Scientist: The target is a bacterial 2Fe-2S ferredoxin-type domain-containing protein.

Target sequence: MAVYKVTFLPMNVTVEVDPAKFPLQEDGLPGSILDIALGNNIDLQHNCGGKCACTTCHVIVRSAAENLSKMEEDEEDRLDTAEGLTLHSRLGCQAVVGGDVVVEIPPSGRGGHKAPD

Starting minibinder: DDFAKLLGIKNKFIRFLNEQEDLQAAFAGKKSEKEAKALYSSRKDAIYEFFKDDPEFAEILLGDPELFLRFGKWVYNQ

A model of the two together, with the target as the first chain:
């Protein structure tokens, strides 16, 4: 039984996922970074609900980009407008995991919680 | 300065680089300075075609090999 280790930075949390159990929840492509994050209680914004219609699920691939699905034209078009875009950026709702990978969630993709005073 | 001006085209520059494996390798430090400059020279037509609707930025990118390589390396290391 093959499992993949997906690491989320900066929180440095590694989850093990079984591709036979994809999808883990409803939003994003089955087995996407977003699907895995939400299924493991990792905070990743997804304002459009994981439909490639926003950039809030933006992640930066830090290791093993070849273990993510190929970026299609509609993802690339949406990413063009992302704040903080890098050469290693993907939309978490579209990037399907096929092996071990490390991604960073930029500040804009984390639910910034400030306690009300 | 011209480096600061290029920040305004960063996202389009990234889009250009997505299909430019050899340039990415050069920015990663996998090629000599001579090889990187040769790659830049070989890509000038592609740079022109991609950025021609942004003539201020096209002029900067096509006119200064050292700045192009420095900006590309900075982008790559983000």
């Amino acid at each position: 039984m093959a499992v993949y280790k997906v690491t989320f930075l900066p929180m440095n949390v590694t989850v093990e996922v079984d591709p036979a159990k994809f999808p883990l929840q409803e939003d994003g492509l089955p087995g996407s970074i977003l699907d895995i994050a939400l299924g493991n209680n990792i905070d990743l914004q997804h304002n459009c609900g994981g439909k490639c219609a926003c950039t809030t699920c933006h992640v930066i691939v830090r290791s093993a980009a070849e273990n993510l699905s190929k970026m299609e034209e509609d993802e690339e078009d949406r990413l063009d407008t992302a704040e903080g875009l890098t050469l290693h950026s993907r939309l978490g709702c579209q990037a399907v995991v096929g092996g071990d990978v490390v991604v960073e969630i930029p500040p804009s993709g984390r639910g910034g919680h400030k306690a009300p005073d | 300065d011209d480096f600061a001006k290029l920040l305004g085209i960063k996202n389009k520059f990234i889009r250009f680089l997505n299909e430019q494996e050899d340039l990415q390798a050069a920015f990663a430090g996998k090629k000599s300075e001579k090889e990187a400059k040769a790659l830049y020279s070989s890509r000038k037509d592609a740079i022109y075609e991609f950025f021609k609707d942004d003539p201020e930025f096209a002029e900067i990118l096509l006119g200064d090999p050292e700045l192009f390589l420095r900006f590309g390396k900075w982008v790559y290391n983000q």

All structures and effects on binding here are computed, and none has been tested by experiment.

Does N11→A in the binder compromise recognition of the target?

Colleague: Yes, predicted recognition is severely compromised. N11, in the binder's first helix, hydrogen-bonds to the backbone of target D80 and rests against target L85. Alanine has no amide to make that bond, which may explain why the variant has no reliable modelled placement on the target. N11 stays.

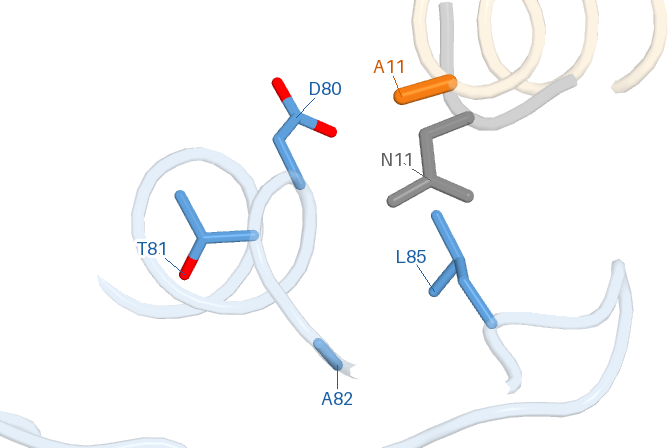
Binder N11→A near target D80, T81, A82 and L85, with the old side chain gray, the new one orange and target residues blue. Here and below, any dashes link polar atoms that lie close in one sampled model; the text follows the consensus of the predictions, so the two can differ.

Scientist: What does N11→L/Q78→D do to binding?

Colleague: A steep predicted decline, again without a dependable bound arrangement. Leucine cannot supply N11's side-chain hydrogen bond. Aspartate adds charge at the binder's tail, where Q78 lies against target T86 and bonds through its backbone to target R62. This variant cannot separate the two effects, and neither substitution is kept.

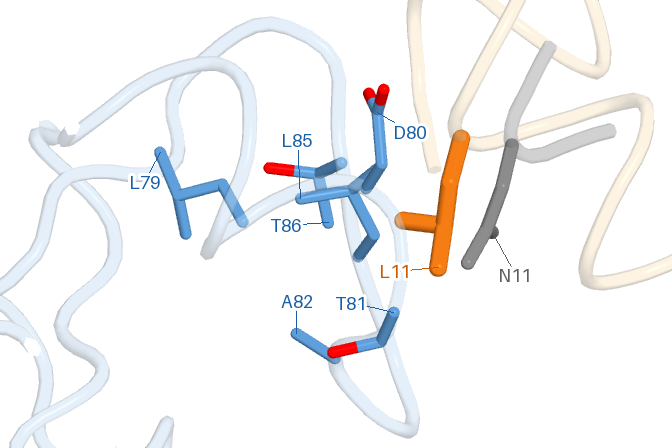
Binder N11→L, laid onto the earlier design's pose, with target L79, D80, T81, A82, L85 and T86.

Scientist: Does E19→R raise, lower or preserve binding?

Colleague: It raises predicted binding. E19, in the binder's first helix, puts a negative charge close to target E76. Arginine forms a salt bridge there, so the gain probably comes from turning repulsion into attraction. This becomes the best design so far.

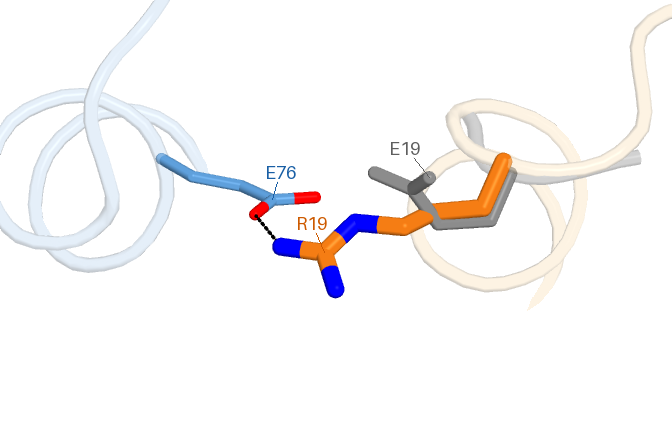
Binder E19→R beside target E76.

Scientist: Would A46→K/Y48→R be preferred over the best design so far?

Colleague: Yes, it is predicted to bind better, and both substitutions carry forward. These positions in the binder's third helix make no lasting target contact before or after, so contacts don't explain the gain. Added positive charge might suit the acidic target, but neither substitution can be credited alone.

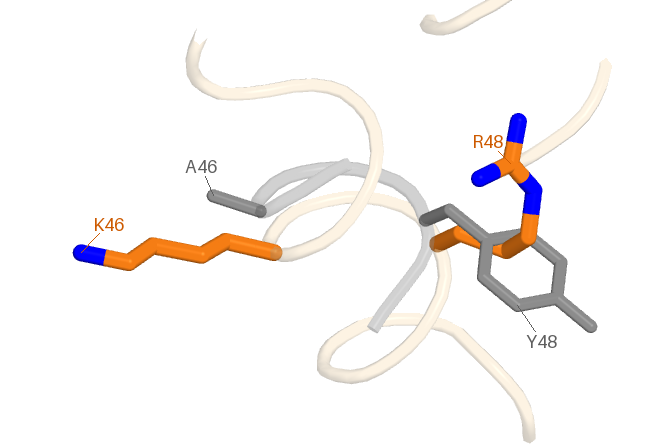
Binder A46→K/Y48→R, with no target residue near enough to draw.

Scientist: How would you characterise the impact of Q24→M on the bound state?

Colleague: The modelled bound state is greatly destabilised. Q24, in the binder's second helix, sits against target L87, and so does methionine, leaving the loss unexplained by contacts. A hydrophobic neighbour evidently doesn't guarantee that a more hydrophobic side chain helps. Q24 stays.

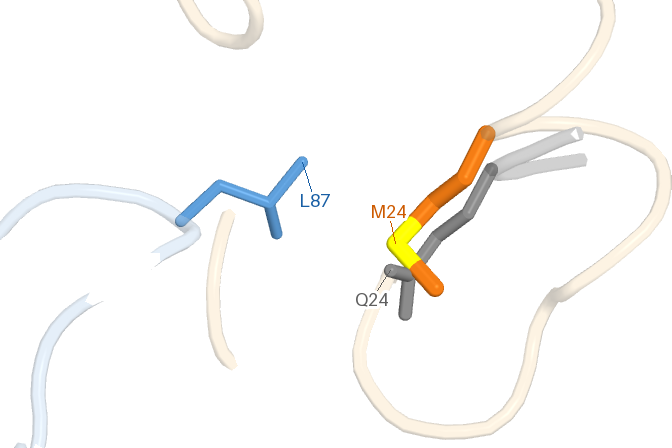
Binder Q24→M beside target L87.

Scientist: Does Q78→D alone compromise recognition?

Colleague: Yes, predicted recognition weakens. The binder's last residue loses its backbone hydrogen bond to target R62 and its packing against T86, and now only grazes target R62, L85, T86 and H88. The shorter, charged side chain may seat the tail less well, and it forms no salt bridge with R62. Q78 remains.

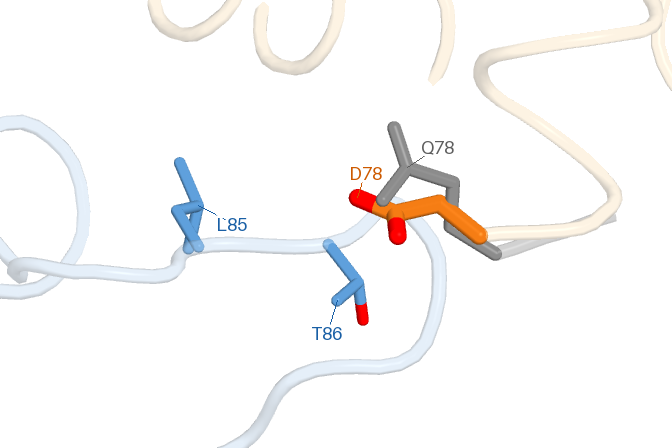
Binder Q78→D with target L85 and T86.

Scientist: Briefly, what is the binding consequence of I14→Y?

Colleague: A large predicted decline. From the binder's first helix, I14 nestles against the target loop at L85, T86 and L87. With tyrosine, no trustworthy complex emerges, plausibly because the ring is too bulky for that space. I14 is retained.

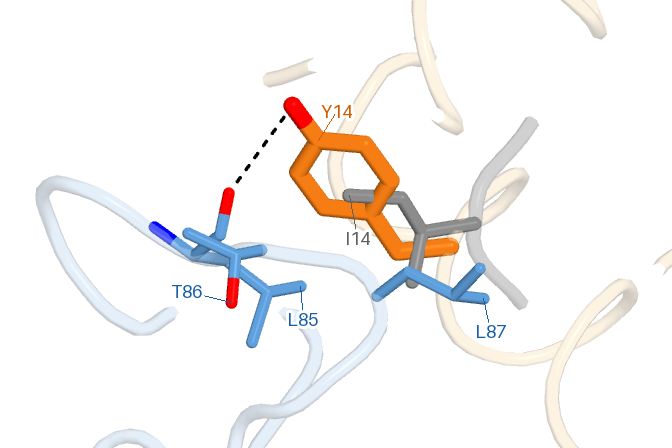
Binder I14→Y with target L85, T86 and L87.

Scientist: Is binding raised, lowered or preserved by L17→F?

Colleague: Sharply lowered, in the prediction. L17, in the binder's first helix, leans on target L87, whereas phenylalanine holds no stable contact. Binder V75 gains contact with L87, but binder Q24 loses it, and binder Q78 leaves target T86. The ring seems to shift the fit around this loop, so L17 stays.

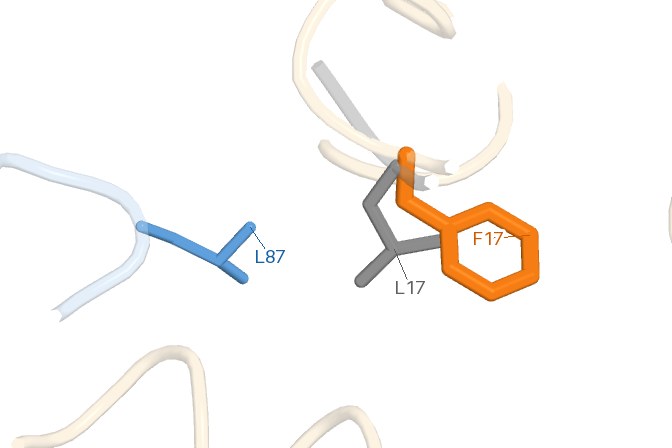
Binder L17→F beside target L87.

Scientist: Would V75→F be preferred for engaging the target?

Colleague: No, the best design so far is expected to bind far better. V75, in the binder's fifth helix, only brushes target L87, and with phenylalanine the binder cannot be placed with confidence. The ring may crowd the interface or disturb the binder's own packing. Valine is kept.

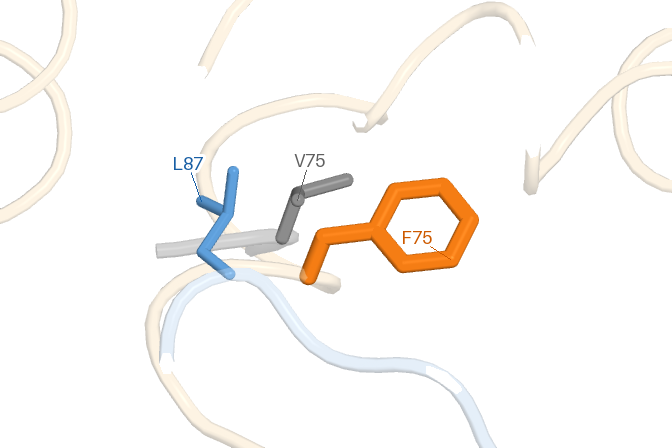
Binder V75→F beside target L87.

Scientist: What does R19→V do to the bound state?

Colleague: It destabilises the modelled complex. Valine loses the salt bridge to target E76 and makes no lasting contact in its place. Arginine has now outperformed both an acidic and a neutral residue, suggesting that its attraction matters beyond relieving repulsion. R19 stays.

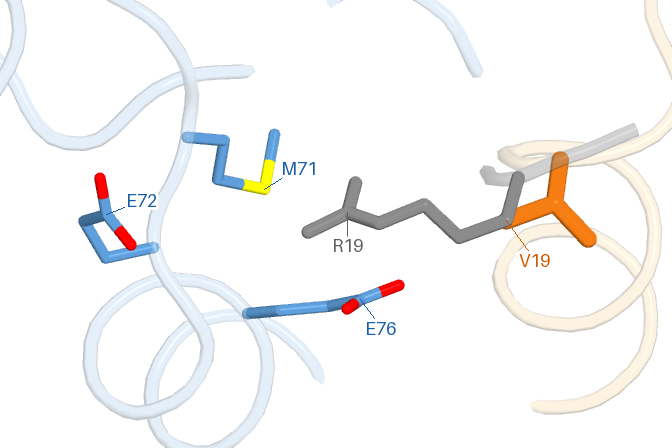
Binder R19→V with target M71, E72 and E76.

Scientist: Does Y76→L compromise recognition?

Colleague: Yes, computed recognition suffers. Y76, in the binder's fifth helix, lies against target L87 and H88. Leucine preserves the backbone hydrogen bond to H88 but loses that packing, so the broad aromatic side chain probably contributes in its own right. Y76 remains.

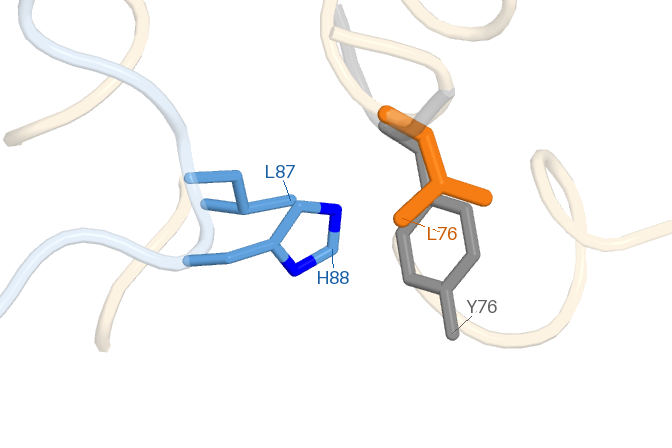
Binder Y76→L with target L87 and H88.

Scientist: Sum up the binding consequence of K10→R.

Colleague: A predicted decline. Either residue, in the binder's first helix, hydrogen-bonds to the backbone of target L85. The losses come elsewhere: binder N11 gives up a bond it now makes to the backbone of target A82, and binder Q78 loses its hold on target R62 and T86. Arginine's wider tip may nudge the binder out of position, so K10 stays.

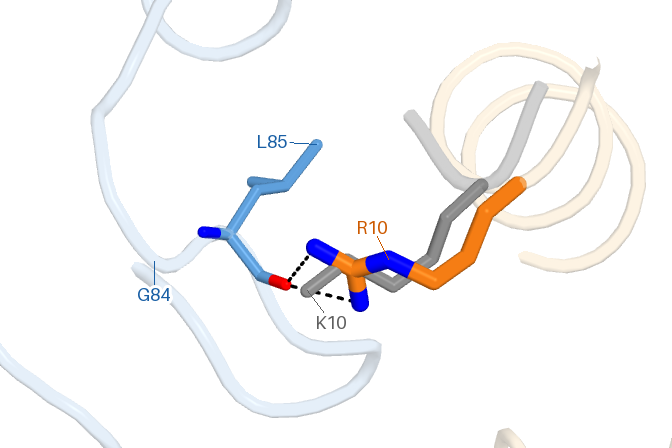
Binder K10→R with target G84 and L85.

Scientist: Does L17→N/Q78→F raise, lower or preserve binding?

Colleague: It greatly lowers predicted binding. Binder F78 keeps the contacts with target R62 and T86, but the polar N17 scarcely reaches target L87. Binder Q24 also leaves L87 as V75 meets it, and binder R15 loses its salt bridge to target E76 while gaining packing against D77. Lost hydrophobic contact at position 17 is a plausible cause, though it isn't isolated. Neither substitution is kept.

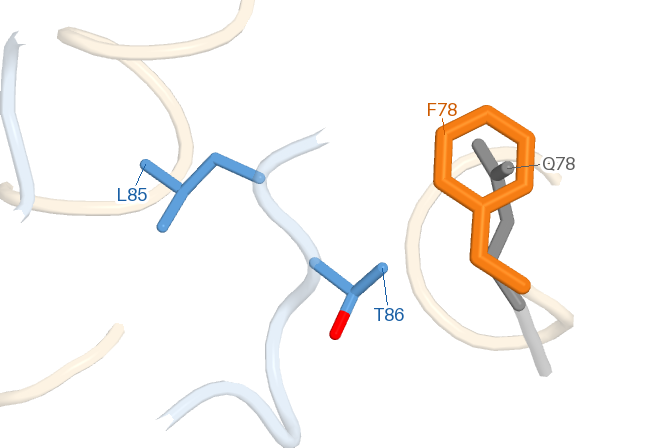
Binder Q78→F with target L85 and T86.

Scientist: Would R15→Y/Q24→L be preferred over the best design so far?

Colleague: No, its predicted binding is far weaker. R15, in the binder's first helix, forms salt bridges with target E76, D77 and D80. Tyrosine keeps the packing against E76 and D80 and hydrogen-bonds to D77, but has no charge to pair with them. Binder L24 still touches target L87, now joined by binder V75. The lost salt bridges may matter, but methionine's result at position 24 makes leucine suspect too. Both substitutions are dropped.

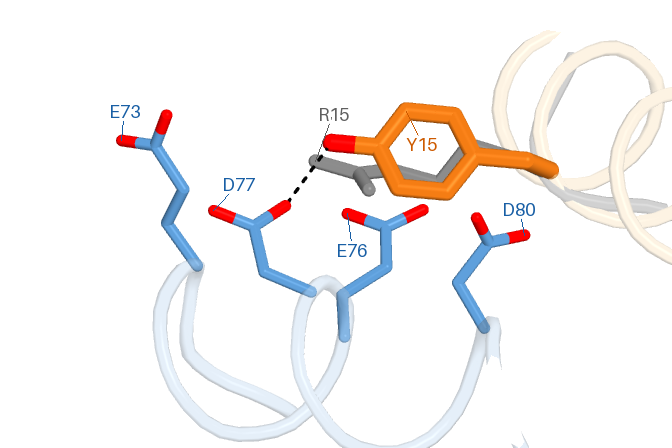
Binder R15→Y with target E73, E76, D77 and D80.

Scientist: How does N18→R affect the bound state?

Colleague: The modelled bound state is strongly stabilised. N18, in the binder's first helix, offers a hydrogen bond to target E76. Arginine forms salt bridges with target E76 and D80 and lies along M71 and E76. Its length and charge appear well matched to this acidic helix, and the variant becomes the best design so far.

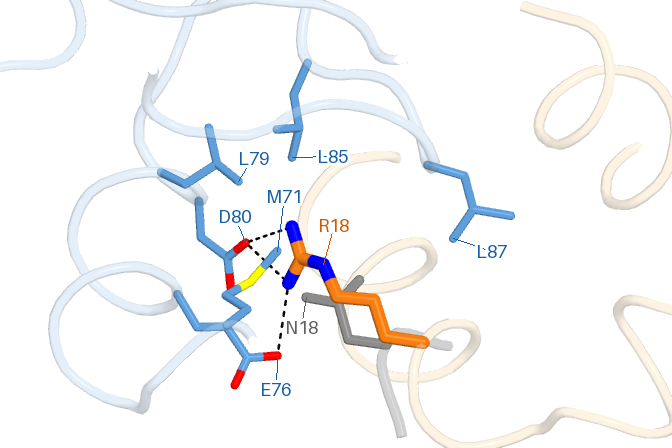
Binder N18→R with target M71, E76, L79, D80, L85 and L87.

Scientist: Does R15→A compromise recognition?

Colleague: Yes, severely, by prediction. Alanine just grazes target D80, giving up arginine's packing and its salt bridges to target E76, D77 and D80. This isolates position 15 and suggests that binder R18 and R19 cannot cover for it. R15 stays.

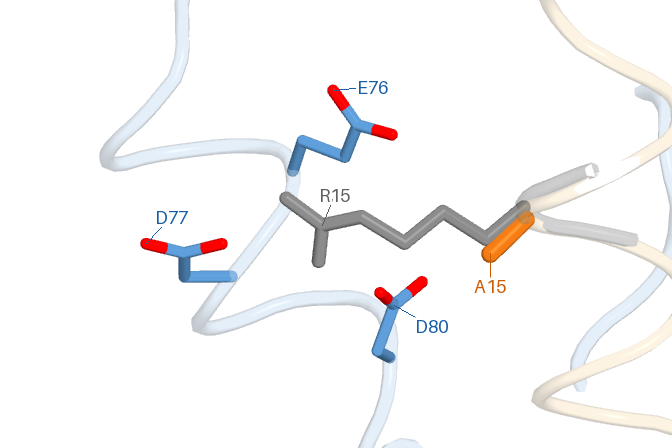
Binder R15→A with target E76, D77 and D80.

Scientist: Which design is best overall?

Colleague: The one carrying N18→R/E19→R/A46→K/Y48→R. It is predicted to bind far better than the start, with a confidently modelled interface.

Final sequence: DDFAKLLGIKNKFIRFLRRQEDLQAAFAGKKSEKEAKALYSSRKDKIREFFKDDPEFAEILLGDPELFLRFGKWVYNQ

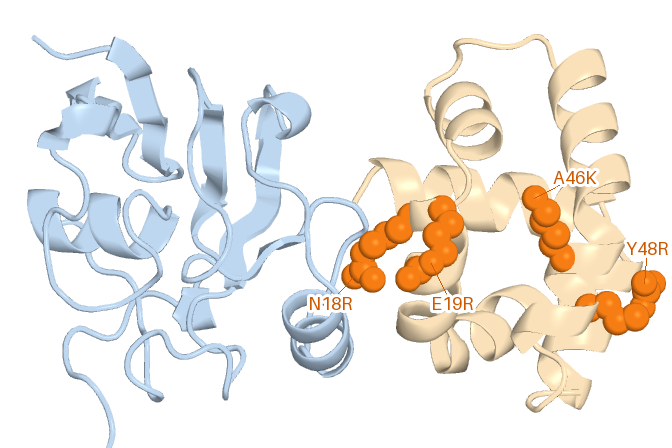
The whole final complex, with the target pale blue, the binder pale orange and side chains that differ from the start as orange spheres.

Scientist: What does this target want from a binder?

Colleague: The predictions favor long, positive side chains facing target E76, D77 and D80, supplied here by arginines at binder positions 15, 18 and 19. Binder K46 and R48 are favored as a pair, without steady contact.

Along the target loop from L85 to H88, they favor a close fit: branched aliphatic residues at binder 14 and 17, tyrosine at 76, and glutamine at 24. Binder K10 and N11 provide hydrogen bonds to the target's backbone, while Q78 holds the tail against target R62 and T86.

They disfavor acidic or neutral replacements for the binder's interface arginines, aromatic bulk at 14, 17 or 75, and loss of the amide at 11. Methionine at 24, leucine at 76, aspartate at 78 and even the conservative arginine at 10 also weaken predicted binding.